Mutating an antibody Fv against thioredoxin

The starting design is an antibody Fv that meets thioredoxin with all three heavy-chain CDR loops and the light-chain CDR-L1. Every structure and binding outcome here is a computed prediction, with no experiment behind it.

Thioredoxin sequence: MESFKDVISSGQLVLVDFYATWCGPCKTMHPVLLELKQRLGEQIRILKIDVDKYQNTAAEYRIQSVPTLMLFRNGQMLWRQSGALPLNALLQQVQAHL

Starting Fv, numbered sequentially along each chain: VH: QVQLVQSGAEVKKPGSSVKVSCKASGGTSSFYRISWVRQAPGQGLEYLGYIEASFDYINYNEKFKGRVTITADKSTSTAYMELSSLRSEDTAVYYCARSTLDVEVDVLLDEVWGQGTMVTVSS VL: DVVMTQSPLSLPVTLGQPASISCRSSQSLVDYRGINSLNWFQQRPGQSPRRLIYKASTRDSGVPDRFSGSGSGTDFTLKISRVEAEDVGVYYCMQDLKDPPTFGQGTKLEIK

Predicted starting complex, target first:
Amino acid sequence: MESFKDVISSGQLVLVDFYATWCGPCKTMHPVLLELKQRLGEQIRILKIDVDKYQNTAAEYRIQSVPTLMLFRNGQMLWRQSGALPLNALLQQVQAHL
Amino acid sequence: QVQLVQSGAEVKKPGSSVKVSCKASGGTSSFYRISWVRQAPGQGLEYLGYIEASFDYINYNEKFKGRVTITADKSTSTAYMELSSLRSEDTAVYYCARSTLDVEVDVLLDEVWGQGTMVTVSS
Amino acid sequence: DVVMTQSPLSLPVTLGQPASISCRSSQSLVDYRGINSLNWFQQRPGQSPRRLIYKASTRDSGVPDRFSGSGSGTDFTLKISRVEAEDVGVYYCMQDLKDPPTFGQGTKLEIK
């Protein structure tokens, strides 16, 4: 069985979007992440984590605001940012680590 | 391709406990949910709760709070539901169901059900 | 808890004719993405339930296209365009927007 820690410890680039359903700016990330996946395909794995549901995971990574985006490979956090991003800014960050 | 096999039927006395197992075989590695649903004779479906072991997350229906315990053993691909302080009203078929949890788009896919476990509570 | 109300509770249908089952929720099932978190299940006599429809209108894999789902918000419908003998059973709607997931009372579909 695959766990969250197993996924972020893989050799694949993993983008995690910590969000909440009450969060207005989080809504803007949904179409951005869909487009990012369309452009990068299997080069990226995207996980959306509801902080109100998955409170233990959110606490482990000290999520204090939403959205918070984090980028992982091989268990290492490569980048973290609070707040929504437009597609071109997010793509630039992800491509720097491909 | 995933198959769920549940433990056999049980006859229990009021006040006792029952633990039903649900073993998965033939599945692929992924995030998934194991749900527990029951059906009293001639009645509809009632949700007991679910476990998403990849996230250490368990949801219980508050109707059963304090009486239901849901666990999973990752090494044996087996989930368990234990119902304590049994009453005659708990006589039902207990089902487990497994769904692939696609966390990218927040959707449950490829749902498979176990065969059901009859639990009869009588004096 | 979100209350799910189905109608009719009993639905006798002639083979080859359409069938329609209504489901109403006590609150909106639209999530933050604009997706309706409404599912339809079929339980044939003596069998475990099987999901037919998710996201109100998306058929699960292997479900015949004579089954269709529609609706939004609080009002949803399952339609069978041409009922076959194998469609006999009980149909349930279920919401999974709010925990715990909750089922409707069920609709028993029978052949006249």
């Amino acid at each position: 069985m695959e766990s969250f820690k197993d996924v972020i410890s893989s050799g694949q680039l993993v983008l995690v979007d910590f969000y909440a359903t009450w969060c207005g700016p989080c809504k803007t990330m949904h179409p951005v992440l869909l487009e990012l996946k369309q452009r990068l395909g299997e080069q990226i794995r995207i996980l959306k984590i509801d902080v109100d549901k998955y409170q233990n995971t959110a606490a482990e990574y000290r999520i204090q605001s939403v959205p918070t985006l984090m980028l992982f490979r091989n268990g290492q956090m490569l980048w973290r940012q609070s707040g929504a991003l437009p597609l071109n800014a997010l793509l630039q960050q992800v491509q720097a680590h491909l | 391709q995933v198959q769920l096999v549940q433990s056999g039927a049980e006859v229990k006395k009021p006040g006792s406990s029952v633990k039903v197992s649900c073993k998965a075989s033939g599945g692929t590695s992924s995030f998934y949910r194991i749900s527990w649903v029951r059906q009293a004779p001639g009645q509809g479906l009632e949700y007991l709760g679910y476990i998403e072991a990849s996230f250490d997350y368990i949801n219980y229906n508050e109707k059963f709070k304090g009486r239901v315990t849901i666990t999973a053993d990752k090494s044996t691909s087996t989930a368990y539901m234990e119902l304590s302080s049994l009453r005659s009203e708990d006589t039902a078929v207990y089902y487990c169901a497994r769904s692939t949890l696609d966390v990218e788009v927040d959707v449950l896919l490829d749902e498979v059900w176990g065969q059901g476990t009859m639990v009869t509570v009588s004096s | 808890d979100v209350v799910m109300t189905q109608s009719p509770l009993s639905l006798p249908v002639t083979l080859g004719q359409p069938a329609s089952i209504s489901c109403r929720s006590s609150q909106s099932l639209v999530d933050y993405r604009g997706i309706n978190s409404l599912n339809w299940f079929q339980q044939r006599p003596g069998q475990s339930p099987r999901r037919l429809i998710y996201k109100a209108s998306t058929r699960d894999s292997g479900v015949p296209d004579r089954f269709s789902g529609s609706g939004s918000g609080t009002d949803f419908t399952l339609k069978i365009s041409r009922v076959e003998a194998e469609d006999v059973g009980v149909y349930y709607c279920m919401q999974d927007l709010k925990d715990p997931p909750t089922f409707g009372q069920g609709t028993k579909l029978e052949i006249k």

Heavy-chain Phe31 lies against the target's N-terminal stretch and Leu47, and heavy-chain Phe55 covers target Phe4, Ile49 and Tyr54. Heavy-chain Glu52 forms a salt bridge with target Lys53, while heavy-chain Val103 pairs backbones with target Lys48. Each candidate is made from and compared with the reference, the best design so far.

Is heavy-chain p.Tyr57Val + p.Val105Ile worth making?

Prediction: Probably not; binding is expected to fall. In CDR-H2, Tyr57 rests on target Lys53 and Tyr54, but valine reaches only Tyr54. CDR-H3 position 105 has no stable contact either way, so the lost ring is the likelier cause.

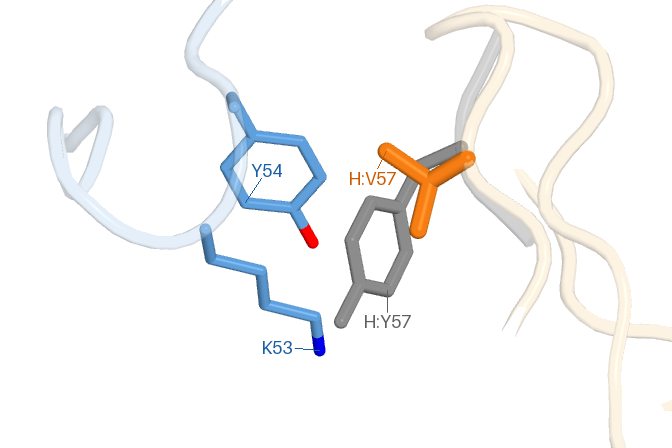
Heavy-chain p.Tyr57Val, with the old side chain gray, the new one orange, and target Lys53 and Tyr54 blue. Each close-up shows one of several predicted models, with close polar atoms joined by dashes; the text counts only contacts that most of the models share.

What is the expected outcome of heavy-chain p.Ser29Phe?

Prediction: Likely improved binding. In CDR-H1, Ser29 only grazes target Glu2, whereas phenylalanine lies against target Met1, Glu2 and Asp6, plausibly burying more surface. Heavy-chain Glu104 also gains a salt bridge to target Lys37. This candidate becomes the reference.

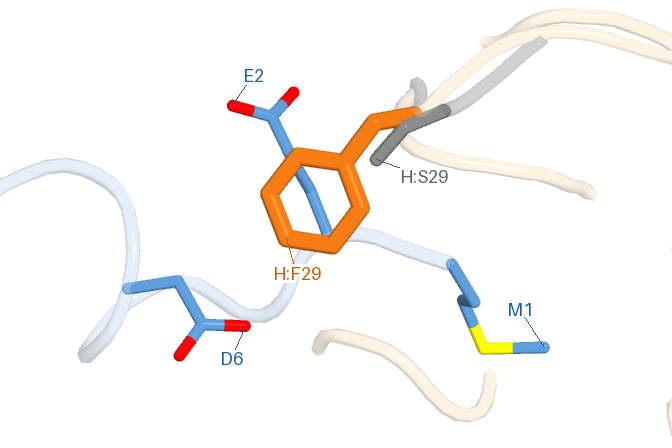
Heavy-chain p.Ser29Phe beside target Met1, Glu2 and Asp6.

Would heavy-chain p.Arg33Gln + p.Val105Ile be a step backward?

Prediction: Yes, modelled binding worsens greatly. Glutamine removes a CDR-H1 positive charge near target Lys53, but neither new residue engages the target, and heavy-chain Phe29 loses target Glu2 and Asp6. Arginine may support the loop despite the apparent repulsion.

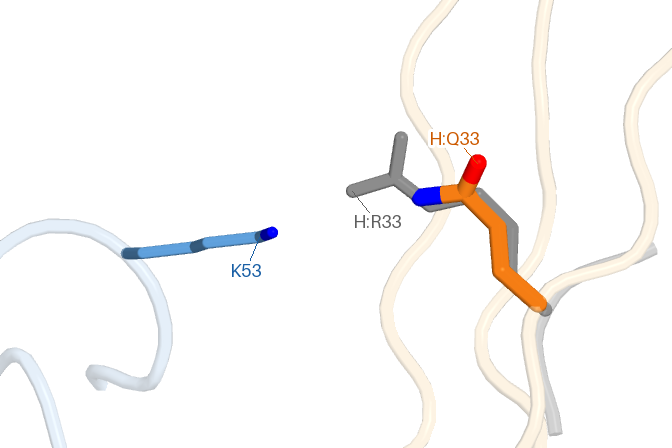
Heavy-chain p.Arg33Gln near target Lys53.

Tighter or looser binding after heavy-chain p.Val105Ile + light-chain p.Ser37Gln?

Prediction: Neither, really, and the reference stays. Neither position holds a lasting target contact before or after, which fits the unchanged outcome.

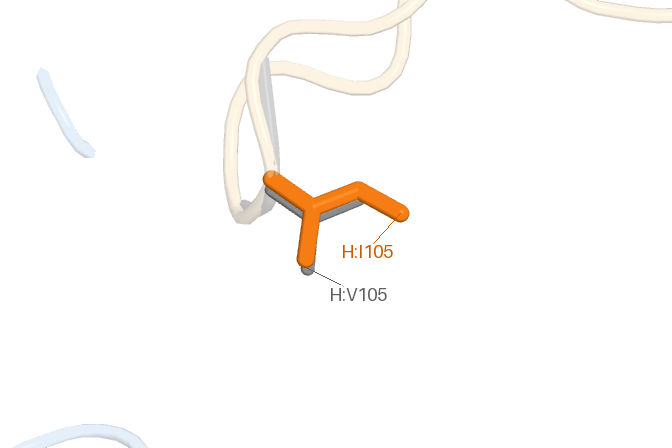
Heavy-chain p.Val105Ile, with no target residue near enough to draw.

What would you anticipate from heavy-chain p.Phe29Asp?

Prediction: A decline in computed binding. Aspartate gives up the ring's packing and merely brushes target Glu2, while heavy-chain Ser30 loses its backbone hydrogen bond to that residue. A short acid probably suits this acidic patch poorly.

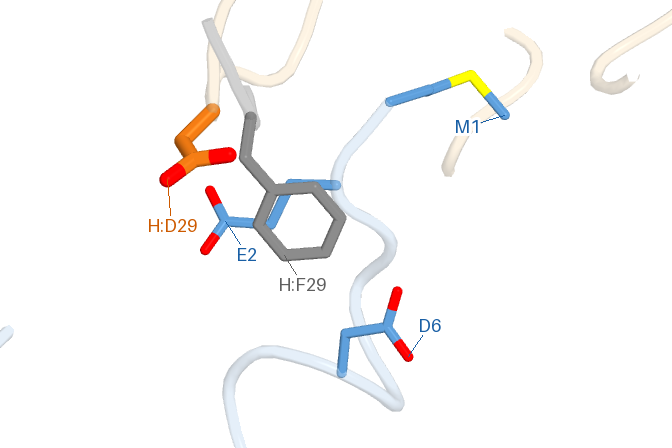
Heavy-chain p.Phe29Asp beside target Met1, Glu2 and Asp6.

Does heavy-chain p.Phe29Tyr + p.Glu52Tyr bind more tightly or more loosely than the reference?

Prediction: Far more loosely in the model, with no reliable placement from which to read new contacts. Tyrosine cannot reproduce Glu52's salt bridge to target Lys53, a plausible cost, though the added hydroxyl at position 29 may contribute.

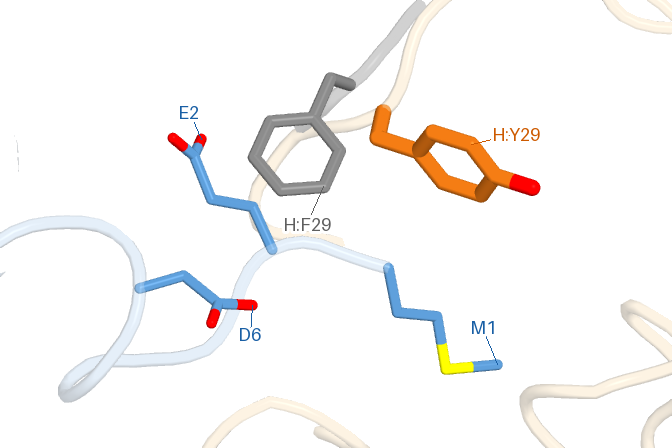
Heavy-chain p.Phe29Tyr with target Met1, Glu2 and Asp6.

Is heavy-chain p.Tyr32His worth a try?

Prediction: Probably not; binding is predicted to weaken. Both rings touch target Met1, but heavy-chain Phe29 loses target Asp6. The smaller histidine may support CDR-H1 less well.

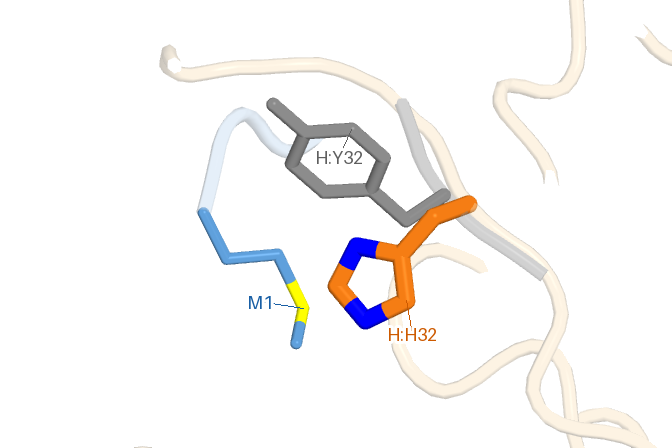
Heavy-chain p.Tyr32His beside target Met1.

How is heavy-chain p.Ser54Trp + p.Phe55Trp expected to compare with the reference?

Prediction: Likely much impaired, and the binding geometry is uncertain. In the reference, Ser54 hydrogen-bonds to the backbone of target Glu2, and Phe55 covers a hydrophobic patch. Adjacent tryptophans may be too bulky for this CDR-H2 site.

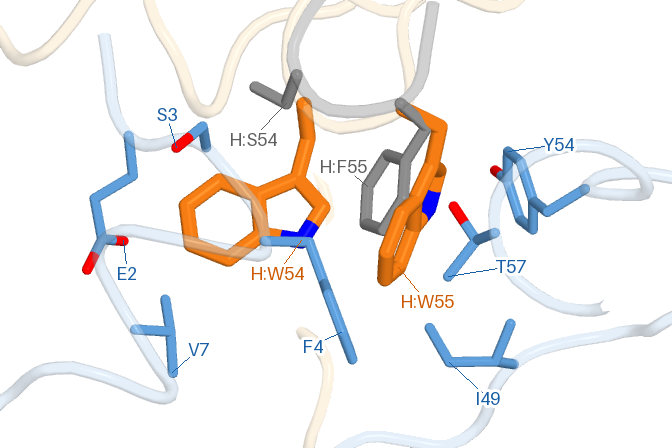
Heavy-chain p.Ser54Trp + p.Phe55Trp laid onto the reference pose, with target Glu2, Phe4, Ile49 and Tyr54.

Would heavy-chain p.Ser54Asp + light-chain p.Tyr32Arg be a step backward?

Prediction: Yes, a large one, and the complex cannot be modelled with confidence. Light-chain Tyr32 had touched target Tyr19 and Thr21 and hydrogen-bonded to target Lys48. Arginine near that lysine and aspartate near target Glu2 could each be repelled.

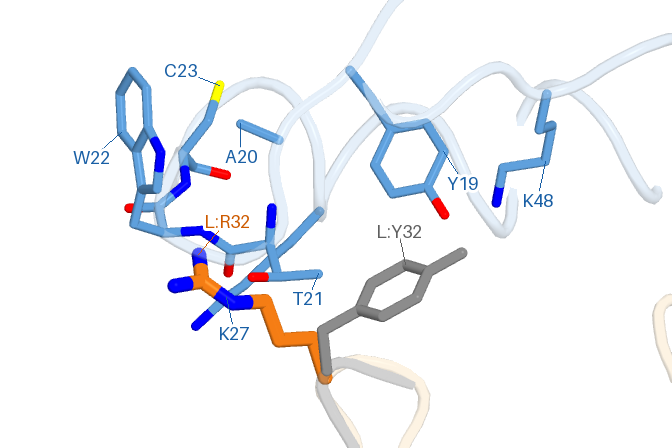
Light-chain p.Tyr32Arg laid onto the reference pose, with target Tyr19, Thr21, Lys27 and Lys48.

Does heavy-chain p.Ile34Met tighten or loosen binding?

Prediction: It loosens modelled binding. Neither CDR-H1 side chain engages the target, so the effect is probably indirect. Heavy-chain Phe29 loses target Asp6 and heavy-chain Glu104 loses its salt bridge, although heavy-chain Asp106 gains a hydrogen bond to target Tyr19.

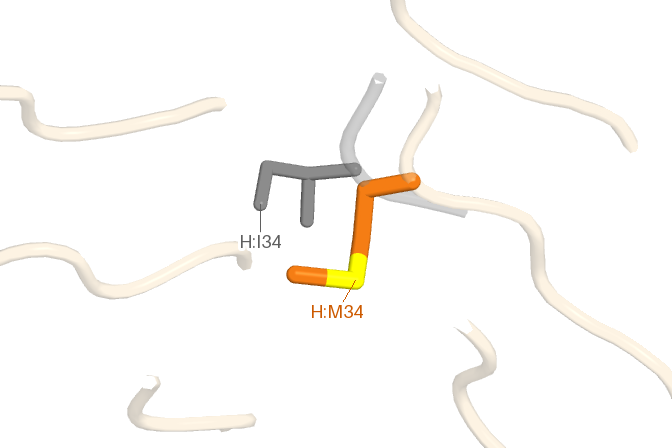
Heavy-chain p.Ile34Met, with no target residue close enough to show.

What would you expect from heavy-chain p.Phe29Ser + p.Phe31Leu?

Prediction: A steep decline in computed binding. Ser29 keeps none of the ring's contacts, and Leu31 only skims target Glu2, Ser3, Phe4, Val7 and Leu47, where Phe31 sat closely. Both losses of aromatic surface probably matter.

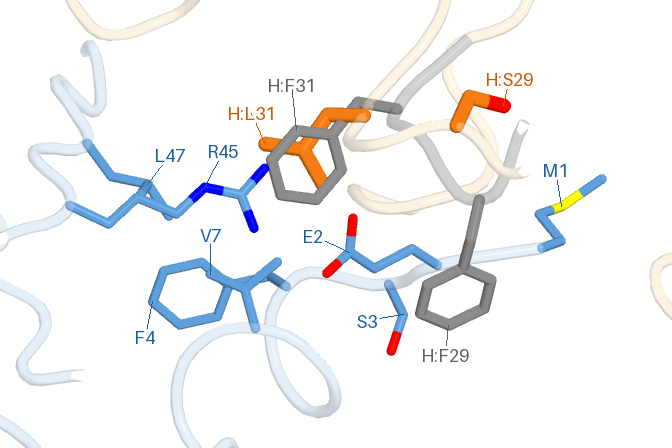
Heavy-chain p.Phe29Ser + p.Phe31Leu with target Met1, Glu2, Ser3, Phe4, Val7 and Leu47.

Would heavy-chain p.Ser30Tyr + p.Tyr50Leu hold the target more tightly or more loosely?

Prediction: Much more loosely, as modelled. Tyr30 trades serine's backbone hydrogen bond with target Glu2 for glancing contact, and Leu50 lacks tyrosine's packing against target Lys53. Heavy-chain Phe29 also loses target Glu2 and Asp6. Either mutation could be responsible.

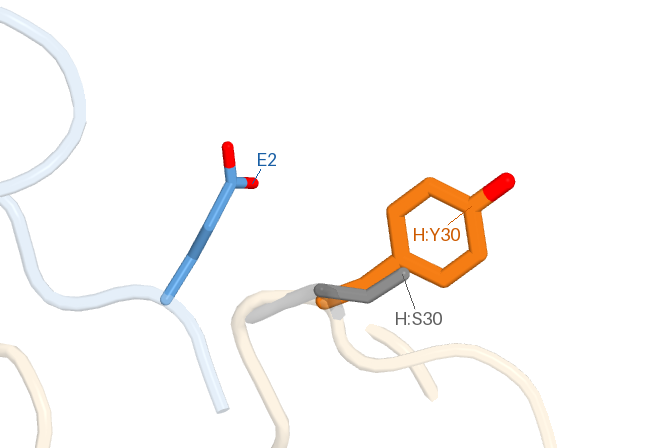
Heavy-chain p.Ser30Tyr beside target Glu2.

Is heavy-chain p.Glu104Val worthwhile?

Prediction: Probably not; weaker binding is expected. Valine keeps this CDR-H3 position against target Ile46 but loses the packing and salt bridge with target Lys37, suggesting that glutamate's reach and charge are useful.

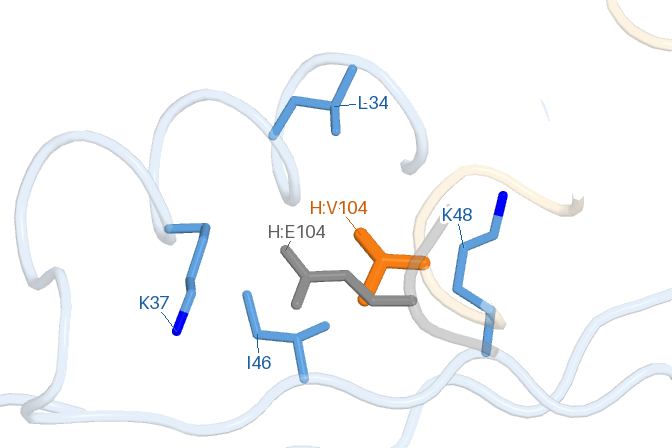
Heavy-chain p.Glu104Val with target Leu34, Lys37, Ile46 and Lys48.

What outcome is expected for heavy-chain p.Arg33Lys + p.Phe55Leu?

Prediction: Likely severely impaired binding, with no trustworthy arrangement of the complex. Lysine keeps the charge that lay near target Lys53, while leucine removes the ring that met target Phe4, Ile49 and Tyr54. Lost aromatic packing is plausible, but Arg33's shape may matter too.

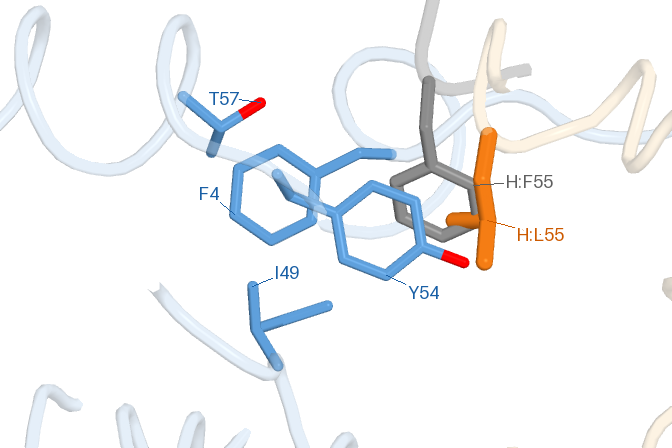
Heavy-chain p.Phe55Leu with target Phe4, Ile49, Tyr54 and Thr57.

Would heavy-chain p.Val105Ile + p.Leu108Glu be a step backward?

Prediction: No, a large step forward in computed binding, and this candidate becomes the reference. Where Val105 had no stable contact, Ile105 nestles against target Leu33, Leu34, Lys37, Ile46 and Lys48 and pairs backbones with Ile46. Heavy-chain Glu104 gains a salt bridge to target Arg45, and heavy-chain Asp106 meets target Lys37, while heavy-chain Phe29, Phe31 and Val103 give up some packing.

Position 108 engages the target with neither side chain. Because Ile105 stayed unengaged in earlier candidates, Glu108 may reshape CDR-H3 so that isoleucine reaches this hydrophobic patch. Neither mutation is tested alone, so the credit belongs to the pair.

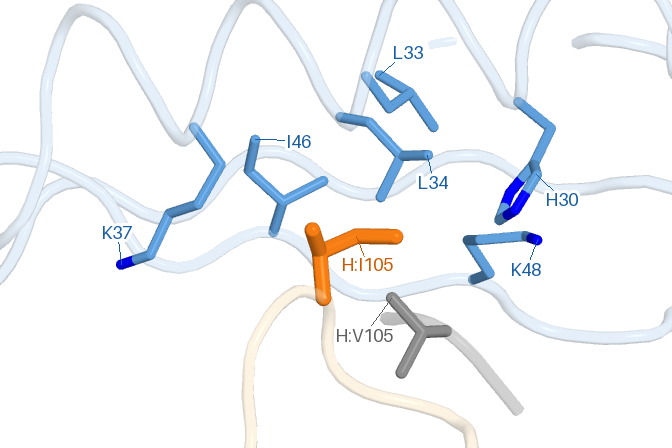
Heavy-chain p.Val105Ile, with the old binder laid onto the new pose, among target Leu33, Leu34, Lys37, Ile46 and Lys48.

Tighter or looser after heavy-chain p.Tyr32Glu + p.Val103Glu?

Prediction: Looser in the model. Glu32 still touches target Met1, and Glu103 keeps the backbone bond to target Lys48 while adding packing and a hydrogen bond with target Tyr54. These contacts do not explain the decline.

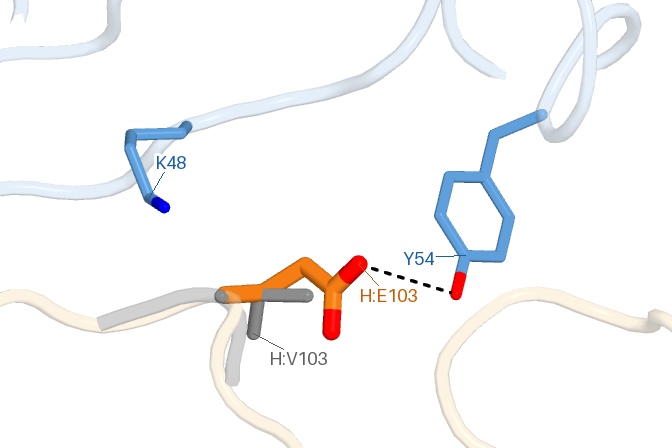
Heavy-chain p.Val103Glu beside target Lys48 and Tyr54.

The best design overall carries heavy-chain p.Ser29Phe + p.Val105Ile + p.Leu108Glu. It is predicted to bind far better than the start, through a confidently modelled interface.

Final sequence: VH: QVQLVQSGAEVKKPGSSVKVSCKASGGTFSFYRISWVRQAPGQGLEYLGYIEASFDYINYNEKFKGRVTITADKSTSTAYMELSSLRSEDTAVYYCARSTLDVEIDVELDEVWGQGTMVTVSS VL: DVVMTQSPLSLPVTLGQPASISCRSSQSLVDYRGINSLNWFQQRPGQSPRRLIYKASTRDSGVPDRFSGSGSGTDFTLKISRVEAEDVGVYYCMQDLKDPPTFGQGTKLEIK

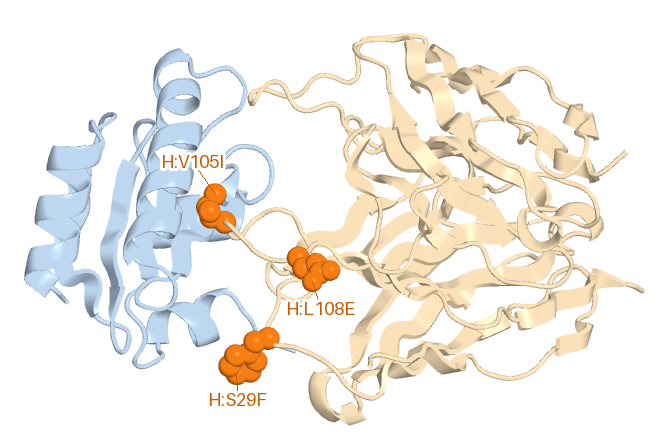
The final complex, with thioredoxin pale blue, the Fv pale orange and the mutated side chains as orange spheres.

Against thioredoxin, the predictions favor aromatic rings at heavy-chain 29, 31 and 32 over the target's N-terminus, and at heavy-chain 55 and 57 around target Tyr54. They favor hydrophobic heavy-chain Ile105, together with Glu108, against the patch around target Leu33, Leu34 and Ile46, and glutamates at heavy-chain 52 and 104 facing target Lys53 and Arg45. Less directly, paired mutations argue for keeping small serines at heavy-chain 30 and 54, along with heavy-chain Arg33 and Tyr50 and light-chain Tyr32. The predictions discourage shrinking the contacting rings, crowding CDR-H2, adding acids near target Glu2, and assuming that a residue without target contacts is free to change.